Researcher: The target is an Ig domain-containing protein from Streptococcaceae: MITADDATVTEKAPISPIPVTVTDEDDDTIAIDPNDVTGLPDGLAYNPATEAIEGTPTVSDWGTTEESRDFPVEIKATDGAGNEATKTITITVQRDTDGDGDPDVTDPDDDGIKDEDDKNPKTDT

The starting design is an 85-residue minibinder: MIIITINAGSVPADDELREDARIMLERRYLRKFPDADELPFEVFRDGNTLIVRSPDEEDADFFYRVAQIFVRAFGLESATMRIEN

Computed backbone of the complex, before any changes:
């Protein structure tokens, strides 16, 4: 069973890691390869040690009035017999034009207050 | 005592790789044993290898299987296990 939830994150800031795990009662060797997590926004990657999507997302081509973008992310897990399970989640990236850690939709007329609790997640091994 | 030797091959066995192995073992151990209040293993570097040591010989198959997952996921060369008395 693949366990992962939809998430909303802000561009140009390290995200809170998005947990993505797989379990199988009959096969504890089941795992998710980083290359089997597809559709991620640029800057995000799956870390198999922490079992989470990590990184700093960016979007280079925002439309003029676009404030967020949904990314359908497909997660595939294969057991030792070659059987596959899949799950799709939606990662919503909120636009942050000035890179202050707050999405534009929460502070359209002022600079946002930077998030002092930002973490520097492990990106790739 | 379980001794697992992970040969990193062409991948450097640096502290980042050691920590990734430690994290993978911790997470999978607590998933399998959710009531555990301690982790019965350690991971350290020895040349271009990582060594997993554990006194928990009852669970040798678990430690070996996680090492095999780690080798595959990180593109390493091999993992071997011995039991040391």
């Amino acid at each position: 069973m693949i366990t992962a939830d939809d998430a909303t994150v802000t561009e140009k800031a390290p995200i809170s890691p998005i947990p993505v795990t797989v379990t199988d009662e009959d096969d504890d060797t089941i795992a998710i390869d980083p290359n089997d997590v597809t559709g991620l926004p640029d800057g995000l990657a799956y870390n198999p040690a922490t079992e989470a999507i990590e990184g700093t997302p960016t979007v280079s081509d925002w439309g003029t009035t676009e404030e967020s973008r949904d990314f359908p992310v497909e997660i595939k897990a294969t057991d030792g017999a070659g059987n596959e399970a899949t799950k799709t989640i939606t990662i919503t990236v909120q636009r942050d034009t000035d890179g202050d850690g707050d999405p534009d939709v929460t502070d359209p007329d002022d600079d946002g207050i930077k998030d002092e609790d930002d973490k520097n997640p492990k990106t790739d091994t | 005592m379980i001794i697992i030797t992970i040969n990193a091959g062409s991948v450097p066995a640096d502290d980042e790789l050691r920590e990734d192995a430690r994290i993978m073992l911790e997470r999978r151990y607590l998933r399998k044993f959710p009531d555990a209040d301690e982790l019965p293993f350690e991971v350290f570097r020895d040349g271009n290898t990582l060594i997993v040591r554990s006194p928990d010989e009852e669970d040798a198959d678990f430690f070996y299987r996680v090492a095999q997952i780690f080798v595959r996921a990180f593109g390493l060369e091999s993992a071997t296990m011995r039991i040391e008395n």

Where do they meet?

Modeller: Two binder helices lie against a site made mostly of loops. Their basic residues face the target's acidic Asp28 and Glu51, while nonpolar ones cover its Pro48, Ala49 and Thr50. Every structure and every verdict on binding here is computed, not measured.

Researcher: Taking that as the parent sequence, what about R27E with R31N?

Modeller: Binder Arg27 and Arg31 both form salt bridges with target Glu51, and Arg27 also hydrogen-bonds to the Thr50 backbone. The pair is predicted to be very harmful. No reliable pose emerges, plausibly because two positive charges vanish and a negative one arrives beside a carboxylate.

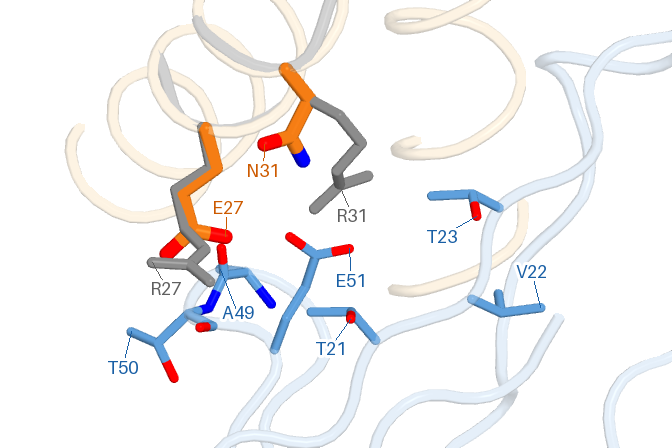
R27E and R31N are overlaid on the parent pose near target Thr50 and Glu51, with old side chains gray, new ones orange and target residues blue. These views use one predicted model apiece and draw its polar contacts as dashes; the discussion ignores those that don't recur across predictions.

Researcher: What about R31V with F74Y?

Modeller: Binder Arg31 pairs with target Glu51, and Phe74 rests on target Pro48 and Ala49. These edits are expected to hurt badly, leaving the placement uncertain. Either the lost charge or a hydroxyl on a nonpolar patch could be responsible.

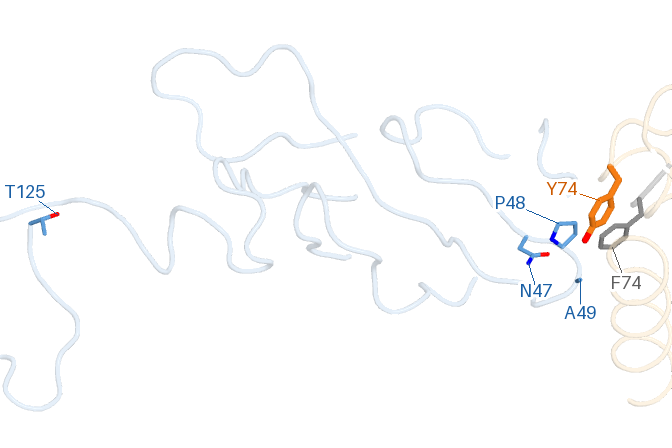
F74Y is shown near target Asn47, Pro48 and Ala49.

Researcher: And I23F, R31K and I69Y?

Modeller: Binder Ile23 touches target Ala49 and Thr50, Arg31 reaches Glu51, and Ile69 meets Thr29. This design is computed to be highly unfavorable and has no dependable pose. Lysine keeps the charge, so its shorter reach or crowding by the new rings may be the trouble.

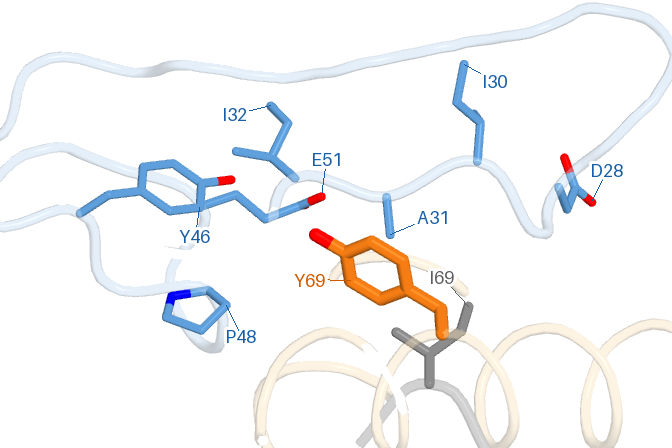
I69Y is shown with target Asp28, Ile30, Ala31 and Pro48.

Researcher: How do R65H and V66Q fare?

Modeller: Binder Arg65 bridges to target Asp28 and touches Thr29, while Val66 has no steady partner. The edits are predicted to be helpful, and both enter the parent sequence. His65 hydrogen-bonds to Asp28 and Gln66 to its backbone, and binder Phe62 settles against it too. Added polar contact with this loop may outweigh the lost salt bridge.

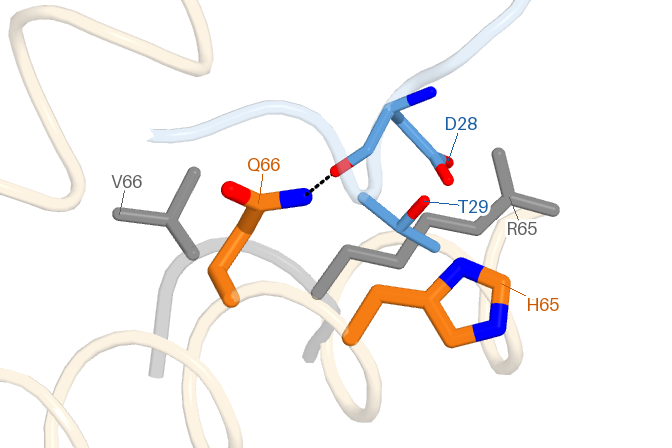
R65H and V66Q are shown beside target Asp28 and Thr29.

Researcher: What about H65R with A73L?

Modeller: Binder His65 contacts target Asp28 and Thr29, and Ala73 touches only target Pro48. This pair is expected to help greatly and is carried forward. Arg65 regains its salt bridge, while Leu73 spans target Ala31, Asp33 and Pro48. Leucine probably fills space that alanine leaves open, though the restored charge may share the credit.

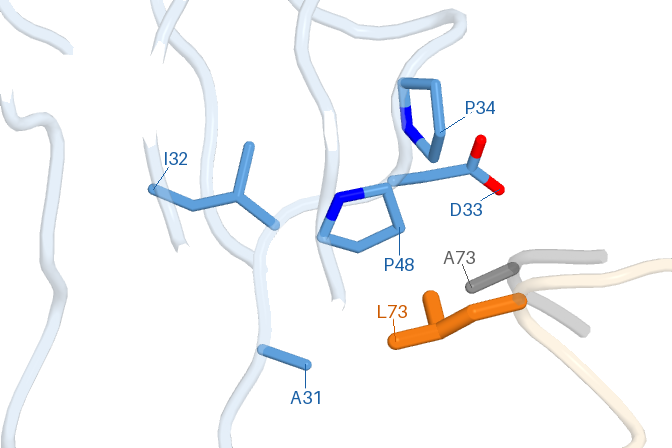
A73L is shown near target Ala31, Asp33 and Pro48.

Researcher: And R27L with R65K?

Modeller: Binder Arg27 and Arg65 pair with target Glu51 and Asp28, respectively. Replacing them is computed to be very unfavorable. Leu27 still touches Glu51 and Lys65 touches target Thr29, but both salt bridges disappear. Leucine has no charge, and lysine may lack the reach of arginine.

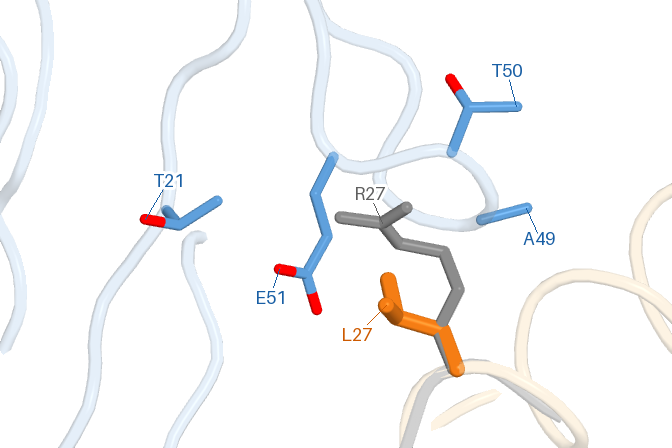
R27L is shown near target Thr50 and Glu51.

Researcher: What do R31H and F74D do?

Modeller: Binder Arg31 now touches target Thr23 as well as Glu51, and Phe74 covers Pro48 and Ala49. The edits are expected to hurt severely. There is no trustworthy pose, but histidine is mostly neutral and aspartate seems ill suited to a nonpolar patch.

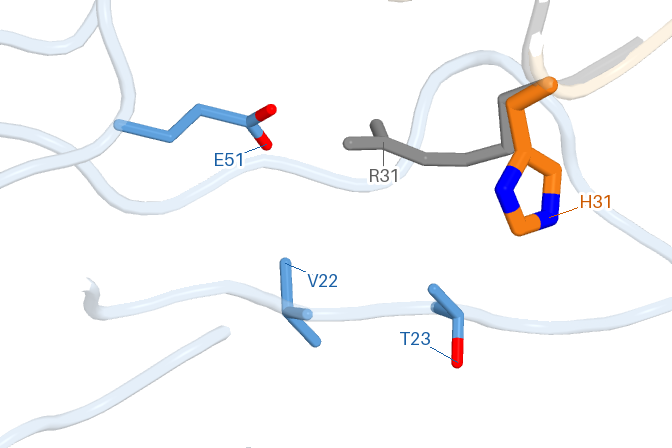
R31H is overlaid on the parent pose near target Val22, Thr23 and Glu51.

Researcher: And R31D with K32H?

Modeller: Binder Arg31 bridges to target Glu51, and Lys32 to target Asp28. This combination is predicted to be very harmful, with no clear placement. It probably removes attraction to both acids while adding repulsion.

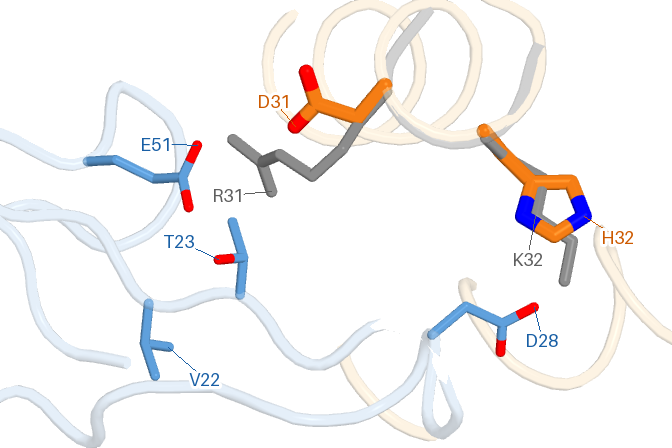
R31D and K32H are overlaid on the parent pose near target Asp28 and Glu51.

Researcher: How about R27L, R31N and Q66R?

Modeller: Both binder arginines engage target Glu51, and Gln66 hydrogen-bonds to the backbone and side chain of target Asp28. The design is computed to be strongly unfavorable, and its pose is unresolved. An arginine at 66 apparently cannot make up for the interactions removed.

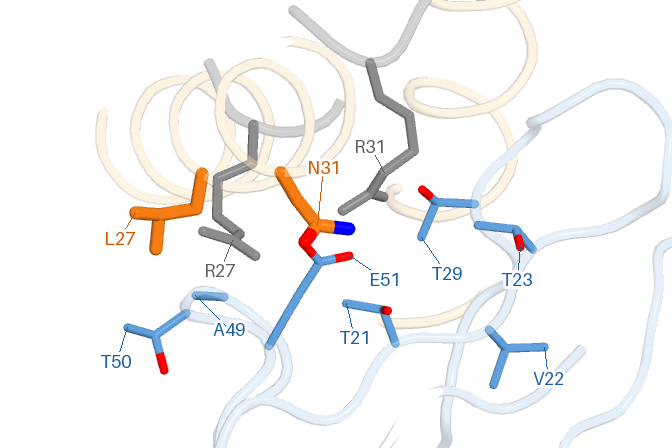
R27L and R31N are shown with target Thr23, Thr50 and Glu51.

Researcher: What about M24F with L73A?

Modeller: Binder Met24 lies on target Ala49, and Leu73 on Ala31, Asp33 and Pro48. The pair is expected to hurt a great deal. Without a reliable pose, I can only infer that alanine leaves a gap or that the rigid ring fits less well than flexible methionine.

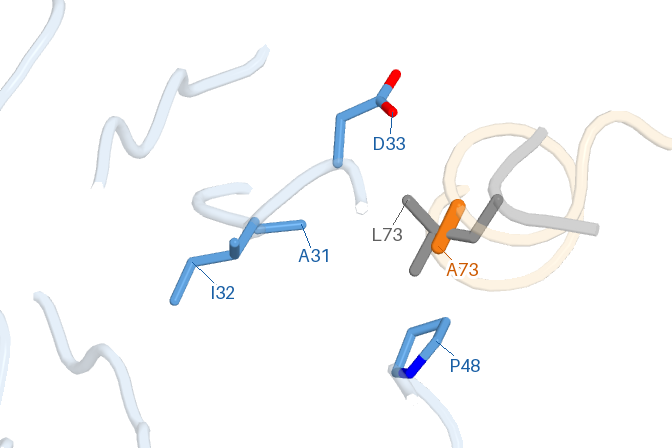
L73A is shown near target Ala31, Asp33 and Pro48.

Researcher: And M24W with R72L?

Modeller: Binder Met24 contacts target Ala49, while Arg72 only grazes target Thr29, Ala31 and Asp33. These edits are predicted to be highly harmful, and no convincing complex forms. Tryptophan may be too bulky, although losing a positive charge near an acidic target could also matter.

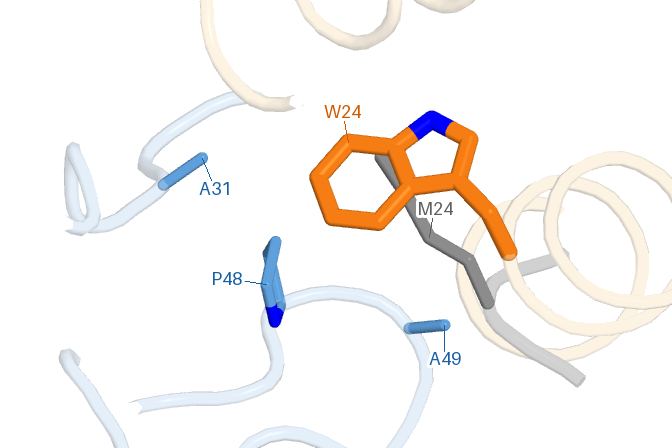
M24W is shown near target Ala31, Pro48 and Ala49.

Researcher: What happens with I2V, D20N and I69L?

Modeller: Binder Ile2, on a strand, has no steady target contact; Asp20 touches target Ala49, and Ile69 target Thr29. The set is computed to be favorable, so all three join the parent sequence. Asn20 adds a hydrogen bond to target Asn47, Leu69 extends to target Ala31, and Val2 stays out of contact. Either new contact, or shedding a negative charge, could explain the gain.

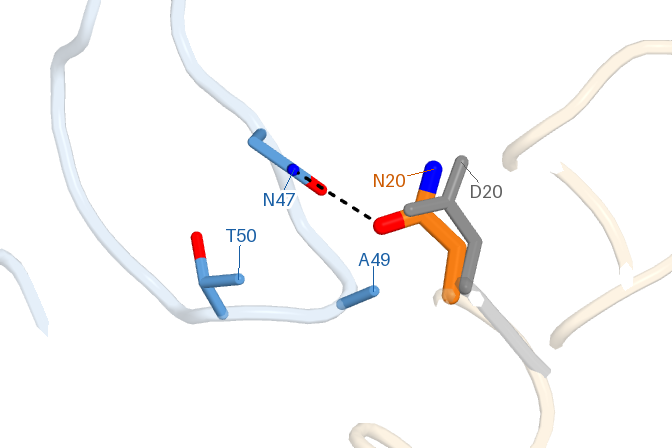
D20N is shown near target Asn47, Ala49 and Thr50.

Researcher: And I23W with R65K?

Modeller: Binder Ile23 sits on target Thr50, and Arg65 pairs with target Asp28. The edits are expected to hurt considerably. Trp23 still touches Thr50, but Lys65 makes no salt bridge and binder Gln66 loses a hydrogen bond to Asp28. Both Lys65 designs show these losses, suggesting that charge alone is insufficient, though neither isolates the edit.

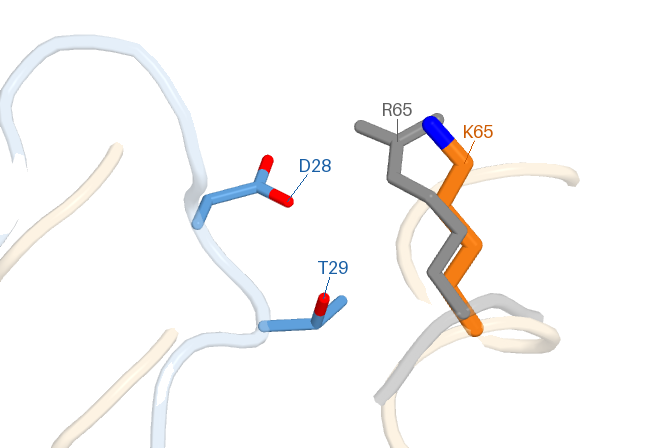
R65K is shown beside target Asp28 and Thr29.

Researcher: How do M24Y and R27H fare?

Modeller: Binder Met24 meets target Ala49, and Arg27 meets Thr50 and Glu51. Together the edits are predicted to be very harmful. Tyr24 keeps Ala49 and His27 keeps Thr50, but the Glu51 bridge passes from position 27 to binder Arg28, and Asn20 loses its hydrogen bond. That rearrangement appears to be a poor substitute.

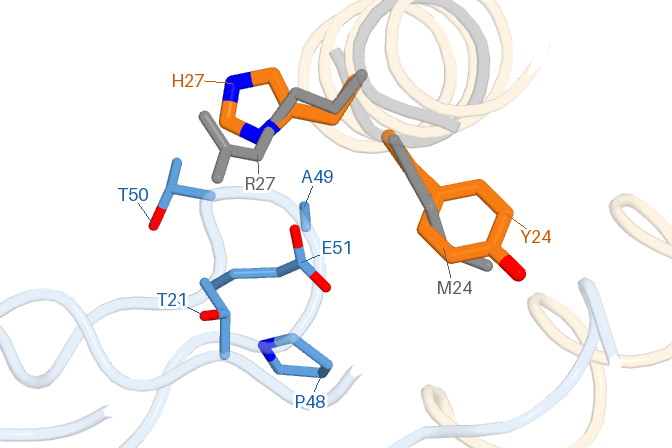
R27H and M24Y are shown near target Ala49, Thr50 and Glu51.

Researcher: What about D15E with A21V?

Modeller: Binder Asp15 and Ala21, in the first helix, make no steady target contact. Changing them is computed to be very unfavorable. The new residues make none either, yet binder Asn20, Ile23 and Leu73 lose contact with target Asn47, Thr50 and Ala31, respectively. The helix may shift, but the contacts do not reveal why.

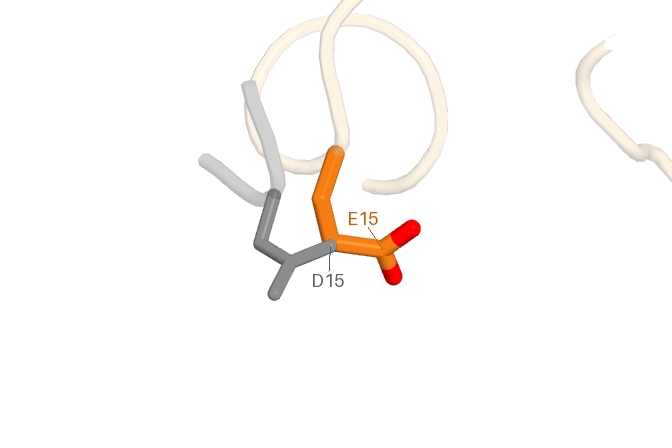
D15E is shown with no target residue close enough to draw.

Researcher: And Q66V, L69I and L73A?

Modeller: Binder Gln66 bonds to target Asp28, Leu69 covers Thr29 and Ala31, and Leu73 spans Ala31, Asp33 and Pro48. These reversions are expected to hurt greatly. Val66 has no steady partner, Ile69 keeps only Thr29, and Ala73 only Pro48. The second helix likely loses much of its hold on the loop.

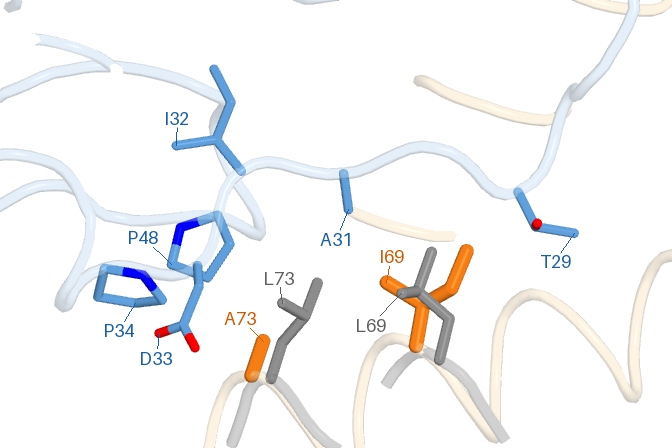
L73A and L69I are shown near target Thr29, Ala31, Asp33 and Pro48.

Researcher: Which design comes out best overall?

Modeller: The one carrying I2V, D20N, V66Q, I69L and A73L, which is computed to be far more favorable than the start and has a confidently predicted interface: MVIITINAGSVPADDELRENARIMLERRYLRKFPDADELPFEVFRDGNTLIVRSPDEEDADFFYRQAQLFVRLFGLESATMRIEN

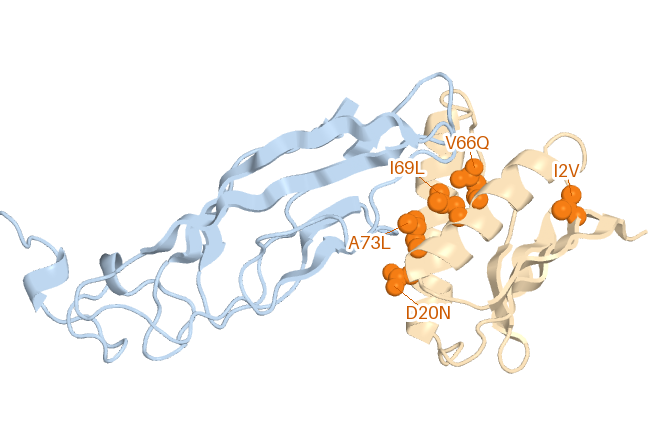
The whole complex is shown with the target pale blue, the binder pale orange and side chains that differ from the start as orange spheres.

Researcher: What does this target want from a binder?

Modeller: The predictions favor arginines at binder positions 27 and 31 for target Glu51, and Lys32, Arg65 and a hydrogen-bonding Gln66 around target Asp28, with binder Arg28 holding that loop's backbone. They favor leucines at 69 and 73 over target Ala31, the binder's nonpolar Ile23, Met24 and Phe74 along target Pro48 to Thr50, and a neutral Asn20 facing target Asn47.

Because the edits come in groups, these individual preferences are inferences. The predictions argue against replacing the arginines at 27 or 31, lysine at 65, aromatic rings at 23 or 24, polar groups at 74, and shrinking Leu73. They also advise care with first-helix positions that make no steady contact with the target.